# Design review: a minibinder for a Pseudomonas recombinase domain

The target is a resolvase/invertase-type recombinase catalytic domain-containing protein from Pseudomonas.

Target sequence: MTIFAYVRATATHPSGDAQRNEIAAAHRVERWFKDVELGESTSILELPGFSELFKLARKGDTVIVYANECLGSSVRAFLQALEALQKRGVQVMSVQGGDLSAFGRQVFRTLNSIARLRDTVRGAR

Starting binder sequence: MSDSSGKFANGMFEWLEDLEELYEEFKEEVKDGDDSEESERKLKDLKKNLEKLKKLVDKLAKRQ

Predicted complex (target, then binder):
């Protein structure tokens, strides 16, 4: 089990140093990864810092971020990042947002519940 | 957080509204159609999951 931290400096968030200090105060981080904001349309999976973290993260590992927006500036981007980490069994935690893994699991359960109901009601008849 | 934080929170609420609308569509389809024990159980399960999701979305939006 490895504890990673991901820092993403943006115009609306504290500096990368401030994010690092807040994360370090709450968690014993083993490895740090960092990106600078590259714009709204850039997928986090294409960013060099997150890409390196993603190559190393495995089932049972934890990723700590300062805030939800560090994973994505849009709802779509945020949910995609959570899904990618959840598929690997990686726990995601936010200093400001709390345990994001619980949120991601509930999203998955809800979407699966929709799919099962759809198959029953609208399936091949 | 600034304007982008409010935009994120609004996006989350809009997404949740879309899911709730879909639930209402299925509720009517079950009512008008199959109305089997299996269909009603799955509809109830979806409602429970949406209630839990709504609470987590509310918490996520307020912490921003």
């Amino acid at each position: 089990m490895t504890i990673f931290a991901y820092v993403r400096a943006t115009a609306t968030h504290p500096s990368g140093d401030a994010q690092r200090n807040e994360i370090a105060a709450a968690h014993r981080v083993e490895r740090w990864f960092k990106d600078v904001e590259l714009g709204e349309s850039t997928s986090i999976l294409e960013l060099p810092g997150f890409s390196e973290l993603f190559k190393l993260a495995r089932k049972g590992d934890t990723v700590i971020v300062y805030a939800n927006e560090c994973l994505g500036s849009s709802v779509r981007a945020f949910l995609q990042a959570l899904e990618a980490l959840q598929k690997r069994g990686v726990q995601v935690m936010s200093v400001q947002g709390g345990d994001l893994s619980a949120f991601g699991r509930q999203v998955f359960r809800t979407l699966n519940s929709i799919a099962r109901l759809r198959d029953t009601v609208r399936g091949a008849r | 957080m600034s304007d982008s934080s409010g935009k994120f929170a609004n996006g989350m609420f809009e997404w949740l509204e879309d899911l709730e609308e879909l639930y209402e569509e299925f509720k009517e389809e079950v009512k008008d159609g199959d109305d089997s024990e299996e269909s009603e159980r799955k509809l109830k399960d979806l409602k429970k999951n949406l209630e839990k999701l709504k609470k987590l979305v509310d918490k996520l939006a307020k912490r921003q």

Every structure and outcome here reflects a computational prediction, with nothing measured in a laboratory.

## Step 1: Phe8Met

In the Phe8Met variant, predicted recognition of the target is about equal to that of the parent sequence, the best design so far, which here is the starting binder. Phe8, in the binder's first helix, rests against target Asn68, Val75 and Phe78. Methionine keeps the hydrophobic partners and trades Asn68 for Ser73 and Ser74. A flexible chain seems to serve as well as a ring, and the substitution is not kept.

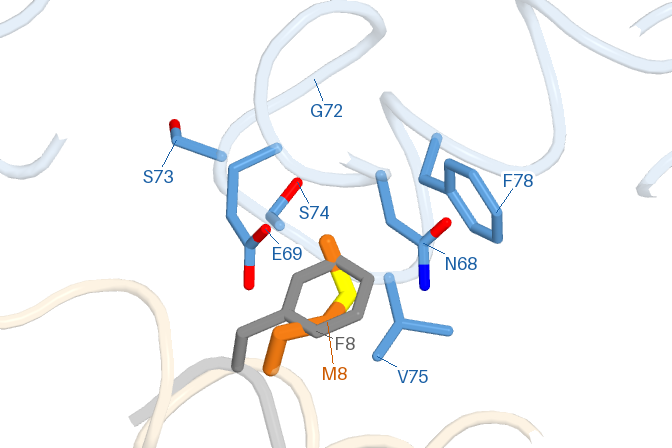
Phe8Met near target Asn68, Ser73, Ser74, Val75 and Phe78, with the old side chain gray, the new one orange and target residues blue. Each close-up shows one of several predicted models, with close polar atoms joined by dashes; the discussion ignores those that don't recur across predictions.

## Step 2: Ser4Ala + Met12Ile + Val57Ala

The way I read the prediction, Ser4Ala + Met12Ile + Val57Ala is a non-event for binding. Ala4 only grazes the target. Ile12 keeps target Val75 but gives up Phe103, and Ala57, in the second helix, largely withdraws from that same ring. Binder Leu56 picks up target Ala102, which may partly compensate. The parent sequence stands.

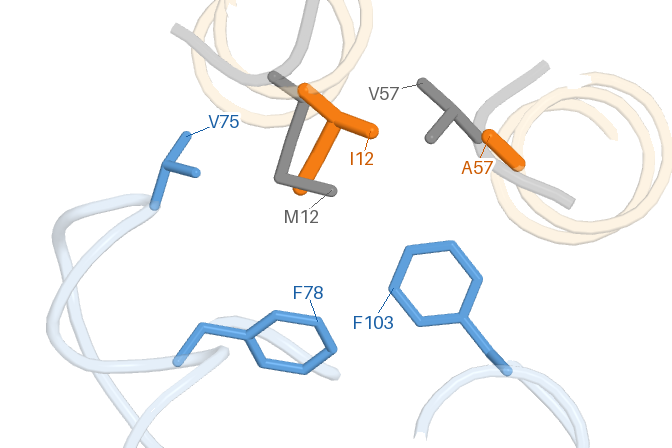
Met12Ile and Val57Ala beside target Val75, Phe78 and Phe103.

## Step 3: Leu22Tyr + Leu50Asn + Leu53Val

Once Leu22Tyr + Leu50Asn + Leu53Val is made, the binder is expected to grip the target far more loosely than the parent sequence does. In the parent, Leu22 meets target Ile114, Leu50 meets Thr110, and Leu53 spans Phe103, Gln106, Val107 and Thr110. The variant cannot be placed reliably, so its contacts are unknown. Making these leucines bulkier, polar and shorter, respectively, plausibly disrupts the hydrophobic face. The set is dropped.

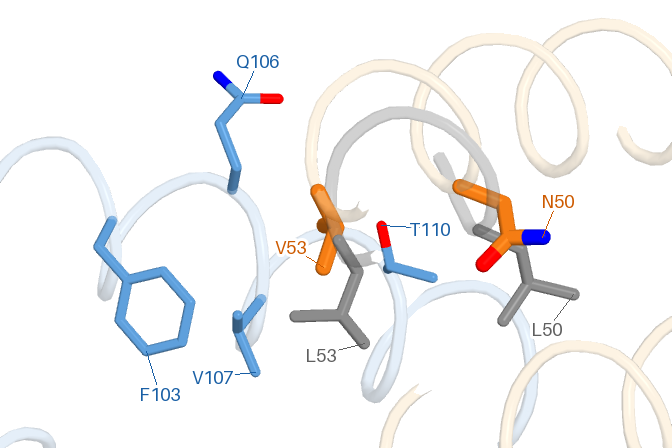
Leu53Val and Leu50Asn with target Phe103, Gln106, Val107 and Thr110.

## Step 4: Val30Ile

Val30Ile is predicted to be neutral for binding. Val30, late in the first helix, only brushes target Leu117 and Val121, while the longer isoleucine settles against Val121. Elsewhere, a backbone hydrogen bond between binder Asn49 and target Thr110 disappears, perhaps offsetting that gain. Valine stays.

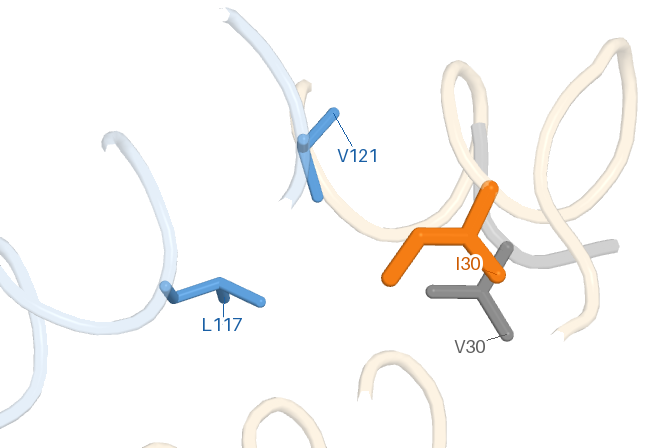
Val30Ile next to target Leu117 and Val121.

## Step 5: Ser4Ala + Ala9Met + Leu60Met

The Ser4Ala + Ala9Met + Leu60Met variant is modelled as a better binder than the parent sequence. Ala4 remains peripheral, and position 9 has no stable target contact before or after. Met60 keeps target Asn68 and Phe103 but releases Phe78, which binder Met12 now reaches. Hydrophobic side chains may be sharing this patch more comfortably, though the contacts do not identify a responsible substitution. All three enter the new parent sequence.

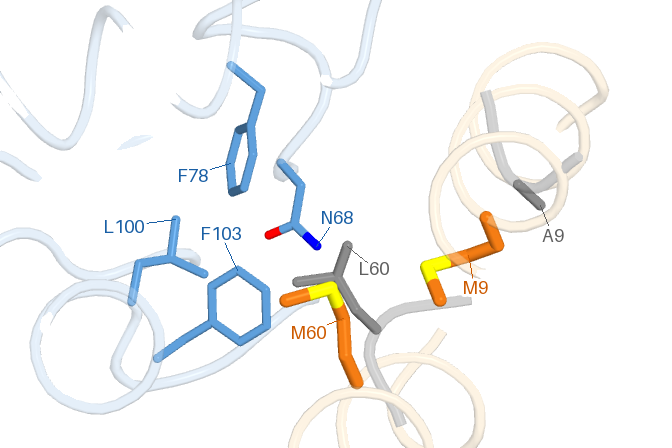
Leu60Met and Ala9Met, shown with target Asn68, Phe78, Leu100 and Phe103.

## Step 6: Leu19Ile + Leu53Tyr + Met60Trp

Leu19Ile + Leu53Tyr + Met60Trp, compared with the parent sequence, produces much looser predicted binding. Ile19 moves closer to target Thr110 and Ile114. Trp60 adds target Phe78 and Leu100, plus a hydrogen bond to the Gly97 backbone. Tyr53, however, loses Gln106 and Thr110, and binder Leu46 loses its backbone hydrogen bond to target Ser113. The large rings may unsettle the second helix despite the added contacts. None is kept.

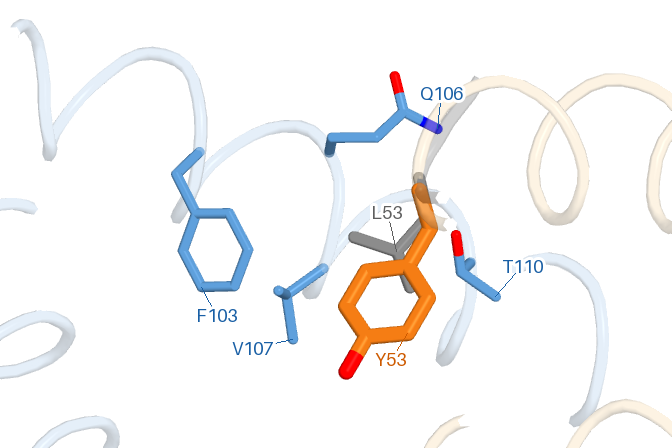
Leu53Tyr against target Phe103, Gln106, Val107 and Thr110.

## Step 7: Lys52Arg + Val57Ile + Arg63Phe

In the Lys52Arg + Val57Ile + Arg63Phe variant, computed recognition matches that of the parent sequence. Arg52 still lies on target Gln106 but brings its positive charge near Arg109. Ile57 retains target Phe103, and Phe63 keeps Gly97 while losing Gly98 in the target's loop. These positions appear tolerant, and the parent is unchanged.

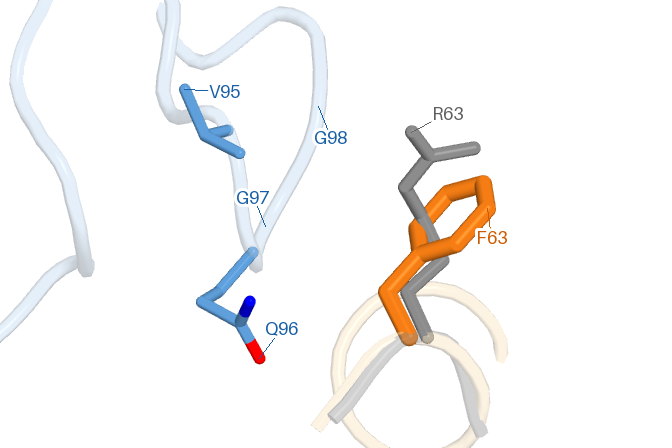
Arg63Phe beside the target loop from Val95 to Gly98.

## Step 8: Leu19Phe

As I see it, Leu19Phe makes no real difference to predicted binding. Leu19, midway along the first helix, skims target Thr110 and Ile114, whereas phenylalanine contacts both firmly and adds Leu111. There is apparently room for a ring, but the contacts do not explain why filling it earns nothing. Leucine stays.

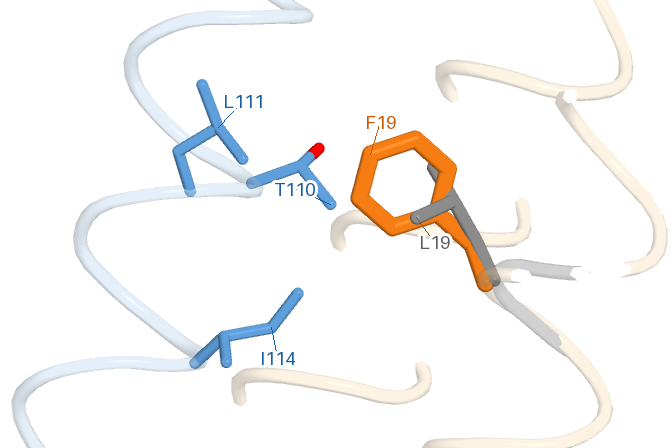
Leu19Phe facing target Thr110, Leu111 and Ile114.

## Step 9: Ala4Leu + Glu29Tyr + Leu53Ala

With Ala4Leu + Glu29Tyr + Leu53Ala, the binder is expected to hold the target more loosely than the parent sequence does. Leu4 stays marginal. Tyr29 gives up Glu29's contact with target Val121 and its salt bridges to Arg122 and Arg125, and binder Glu25 also loses Arg122. Ala53 is too short to reach target Phe103 and Val107 as leucine does. Lost charge pairing and lost hydrophobic cover could each contribute. The set is discarded.

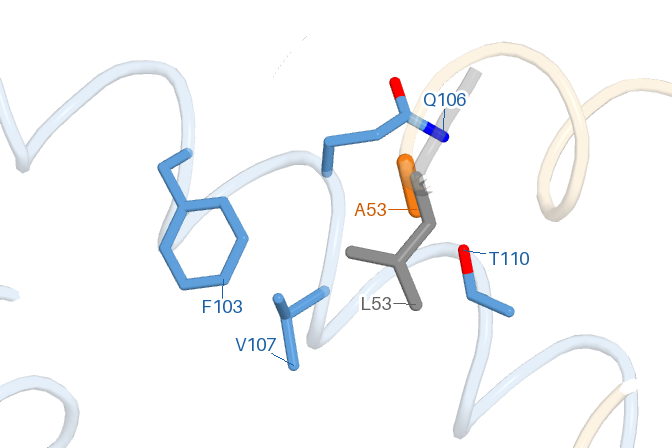
Leu53Ala opposite target Phe103, Gln106, Val107 and Thr110.

## Step 10: Trp15Phe

Trp15Phe is predicted to be favorable for binding. Both rings sit in the first helix against target Val75, Leu79 and Val107, and the only contact change is that binder Leu22 eases off target Ile114. The contacts therefore do not explain the gain. My inference is that a smaller, wholly nonpolar ring suits this aliphatic patch better. Phe15 joins the parent sequence.

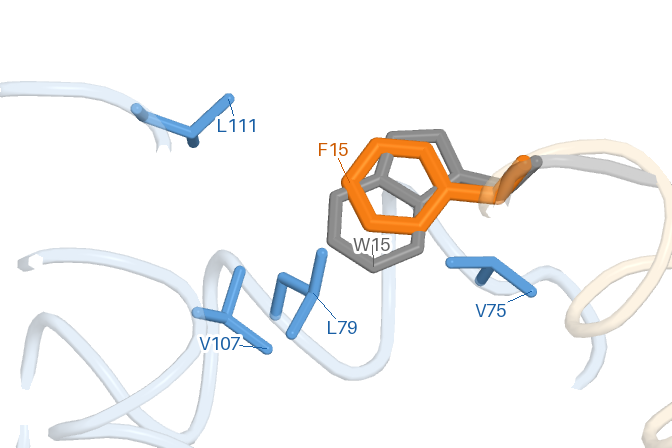
Trp15Phe among target Val75, Leu79, Val107 and Leu111.

## Step 11: Phe8Met + Asp34Asn + Val57Ala

The Phe8Met + Asp34Asn + Val57Ala variant is modelled as about as good a binder as the parent sequence. Met8 exchanges target Asn68 for Ser74 and Val75. Asn34, in the loop between the binder's helices, comes just within reach of target Thr120 and Val121, while Ala57 again retreats from Phe103. The small shifts seem to balance, and none is adopted.

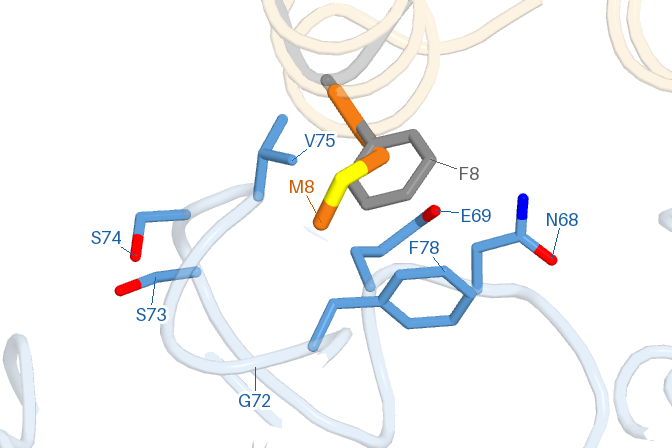
Phe8Met with target Asn68, Glu69, Ser74, Val75 and Phe78.

## Step 12: Leu22Ile + Lys52Arg + Arg63Gln

Leu22Ile + Lys52Arg + Arg63Gln gives predicted binding equivalent to that of the parent sequence. Leu22 only grazes target Arg118 in the parent, and isoleucine restores contact with Ile114. Arg52 keeps target Gln106, while Gln63 holds Gly97 but not Gly98. Position 22 seems to accept another aliphatic residue, and position 63 again manages without a charge. The parent stands.

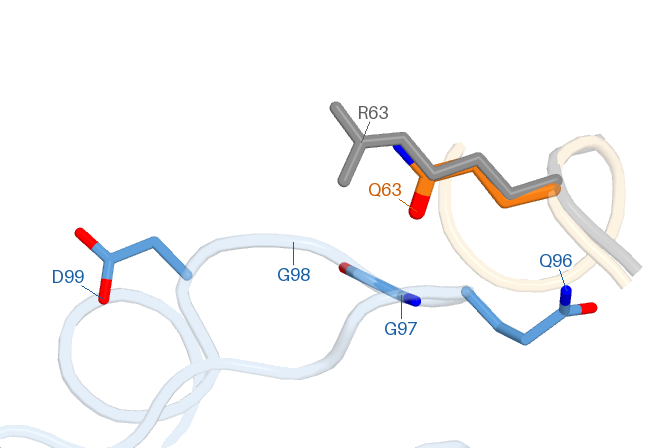
Arg63Gln near target Gln96, Gly97, Gly98 and Asp99.

## Step 13: Glu29Leu + Glu38Ala + Leu46Pro

In the Glu29Leu + Glu38Ala + Leu46Pro variant, predicted recognition is level with that of the parent sequence. Leu29 keeps target Val121 without the Arg122 salt bridge, and Ala38 lets go of Thr120. Pro46 loses the backbone hydrogen bond to target Ser113 but nestles against Ser113, Ile114 and Leu117.

Proline usually strains a helix, so this tolerance deserves caution. New contacts from binder Leu19 and Leu22 to target Ile114 may compensate. The set is not carried forward.

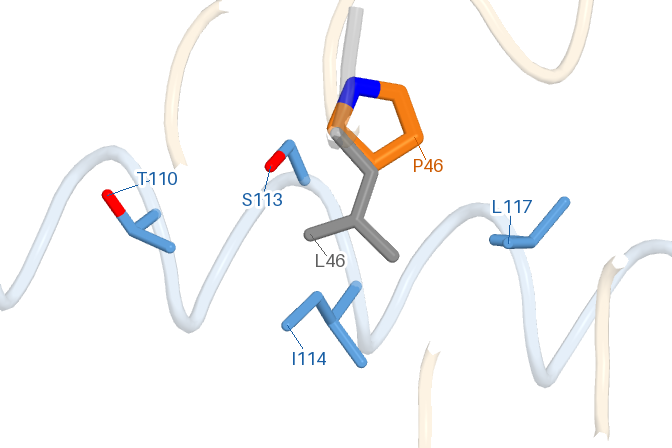
Leu46Pro beside target Thr110, Ser113, Ile114 and Leu117.

## Step 14: Phe8Met + Gly11Ala + Met12Ile

On my reading of the prediction, Phe8Met + Gly11Ala + Met12Ile is a gain for binding. Met8 leaves target Asn68, keeps Glu69 and Phe78, and adds Ser73, Ser74 and Val75. Ile12 releases Val75 while holding Phe78 and Phe103. Ala11, like the glycine, only skims Val75, but alanine generally favors a helix.

Phe8Met and Met12Ile have each appeared in neutral steps, so the benefit may come from their fit together, from a steadier first helix, or both. All three enter the parent sequence.

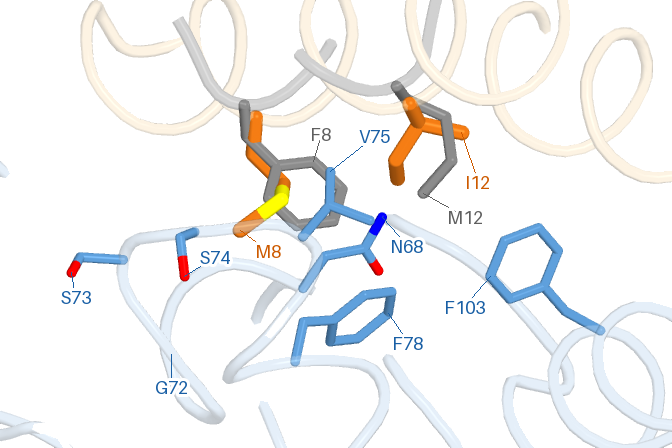
Phe8Met and Met12Ile with target Ser73, Ser74, Val75, Phe78 and Phe103.

## Step 15: Phe15Tyr

Once Phe15Tyr is made, the binder is expected to grip about as tightly as the parent sequence does. Tyrosine meets the same target residues, Val75, Leu79 and Val107. Since the hydroxyl is tolerated, the earlier advantage over tryptophan more likely reflects ring size or shape than polarity. Phe15 remains.

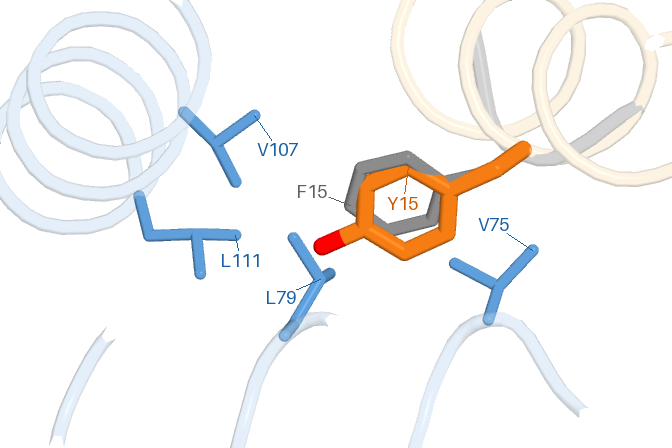
Phe15Tyr among target Val75, Leu79, Val107 and Leu111.

## Step 16: Val30Pro + Lys52Arg + Leu53Ile

Val30Pro + Lys52Arg + Leu53Ile is predicted to be unfavorable for binding. Ile53 gains target Thr110 but loses Phe103. Pro30 has no lasting target contact, and nearby binder Glu25 and Phe26 both lose target Arg122. Arg52 approaches the like-charged target Arg109, as it did in neutral step 7. I therefore suspect a proline-distorted helix end or isoleucine's different branching. The set is dropped.

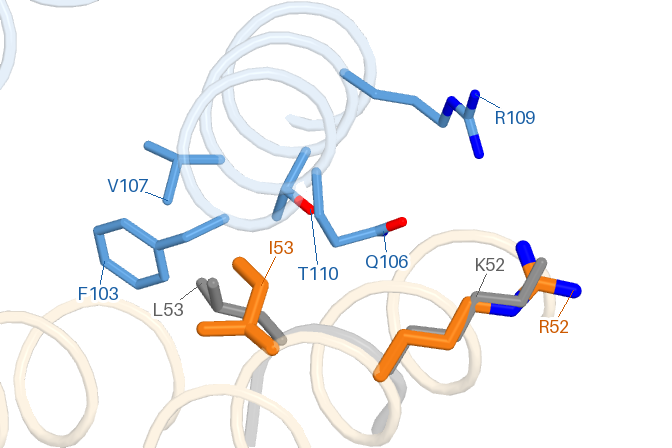
Leu53Ile and Lys52Arg with target Phe103, Gln106, Val107, Arg109 and Thr110.

## Step 17: Leu22Asp + Leu46Ile + Met60Val

The Leu22Asp + Leu46Ile + Met60Val variant is modelled as a far worse binder than the parent sequence. Asp22 abandons target Ile114, a poor neighbor for a charge, and the shorter Val60 loses Phe103. Ile46 stays by target Ser113 and Ile114 without the backbone hydrogen bond, a loss that was tolerated in step 13. Lost hydrophobic contact at positions 22 and 60 is the likelier cause, though neither is isolated. Nothing is kept.

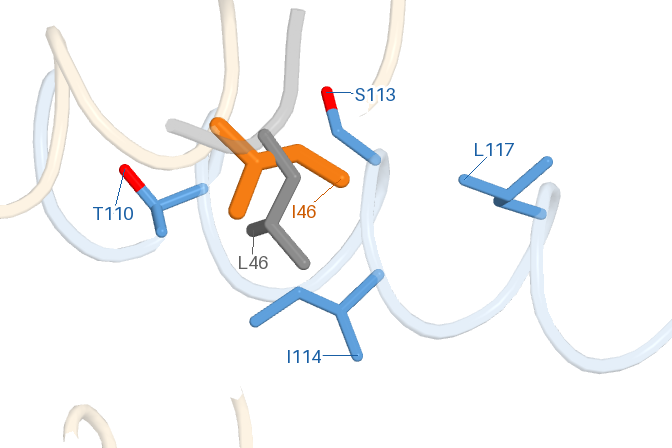
Leu46Ile beside target Thr110, Ser113, Ile114 and Leu117.

## Step 18: Gly6Arg + Asp45Glu + Val57Ala

Gly6Arg + Asp45Glu + Val57Ala yields computed binding comparable to that of the parent sequence. Position 6 stays clear of the target. Asp45, in the second helix, only grazes target Ser113, while the longer glutamate forms a salt bridge with Arg116. Ala57 recedes from target Phe103 as binder Leu56 reaches it. The new charge pair may be too exposed to water to add much, and the parent stands.

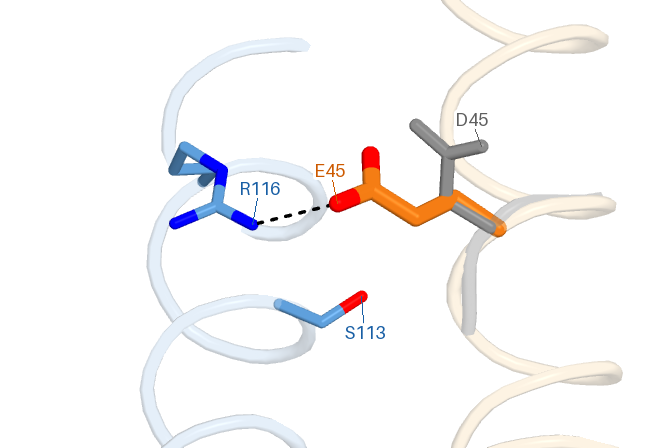
Asp45Glu near target Ser113 and Arg116.

## The resulting design

The best design comes from step 14 and carries Ser4Ala + Phe8Met + Ala9Met + Gly11Ala + Met12Ile + Trp15Phe + Leu60Met. It is predicted to bind far better than the starting binder, with a confidently modelled interface.

Final sequence: MSDASGKMMNAIFEFLEDLEELYEEFKEEVKDGDDSEESERKLKDLKKNLEKLKKLVDKMAKRQ

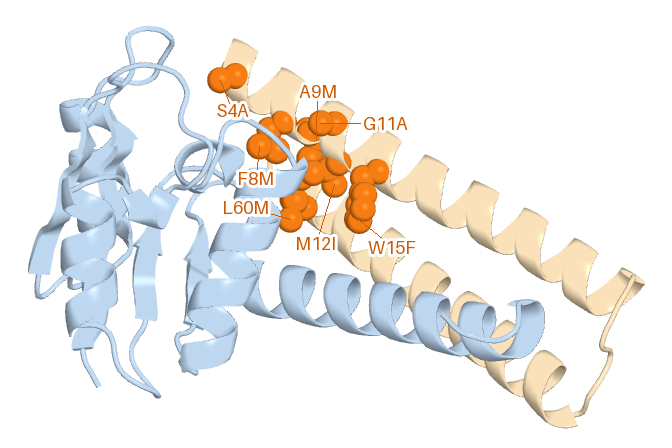
The whole final complex, with the target pale blue, the binder pale orange and side chains that differ from the start as orange spheres.

## What this target wants from a binder

The predictions favor two helices presenting moderately sized hydrophobic side chains to target Val75, Phe78 and Leu79 and to the helical face from Phe103 to Val121. On the binder's first helix, they favor Met8, Ala11 and Ile12 as a group, and phenylalanine or tyrosine over tryptophan at position 15, the only gain traced to a single substitution. Leucine or isoleucine suits position 22 beside target Ile114, while binder Phe26 covers target Leu117, Arg118, Val121 and Arg122.

On the second helix, the predictions favor Leu53 against target Phe103, Gln106 and Val107, and methionine at position 60, with binder Leu43, Leu46 and Leu50 continuing the hydrophobic stripe. Every variant replacing Leu53 fares worse, though each carries other substitutions.

Polar contacts frame this core: binder Ser5 with target Glu69, binder Asn49 with target Gln106, and binder Glu25 and Glu29 with target Arg122. The Glu29 salt bridge appears dispensable, whereas the Glu25 bridge is lost in several poorer variants. Binder positions 52, 57 and 63 look permissive, and extra contacts at 19, 30 or 45 bring no predicted gain.

On the evidence of combined substitutions, the predictions argue against replacing Leu53, and against tyrosine or aspartate at 22, asparagine at 50, proline at 30, and tryptophan or valine at 60.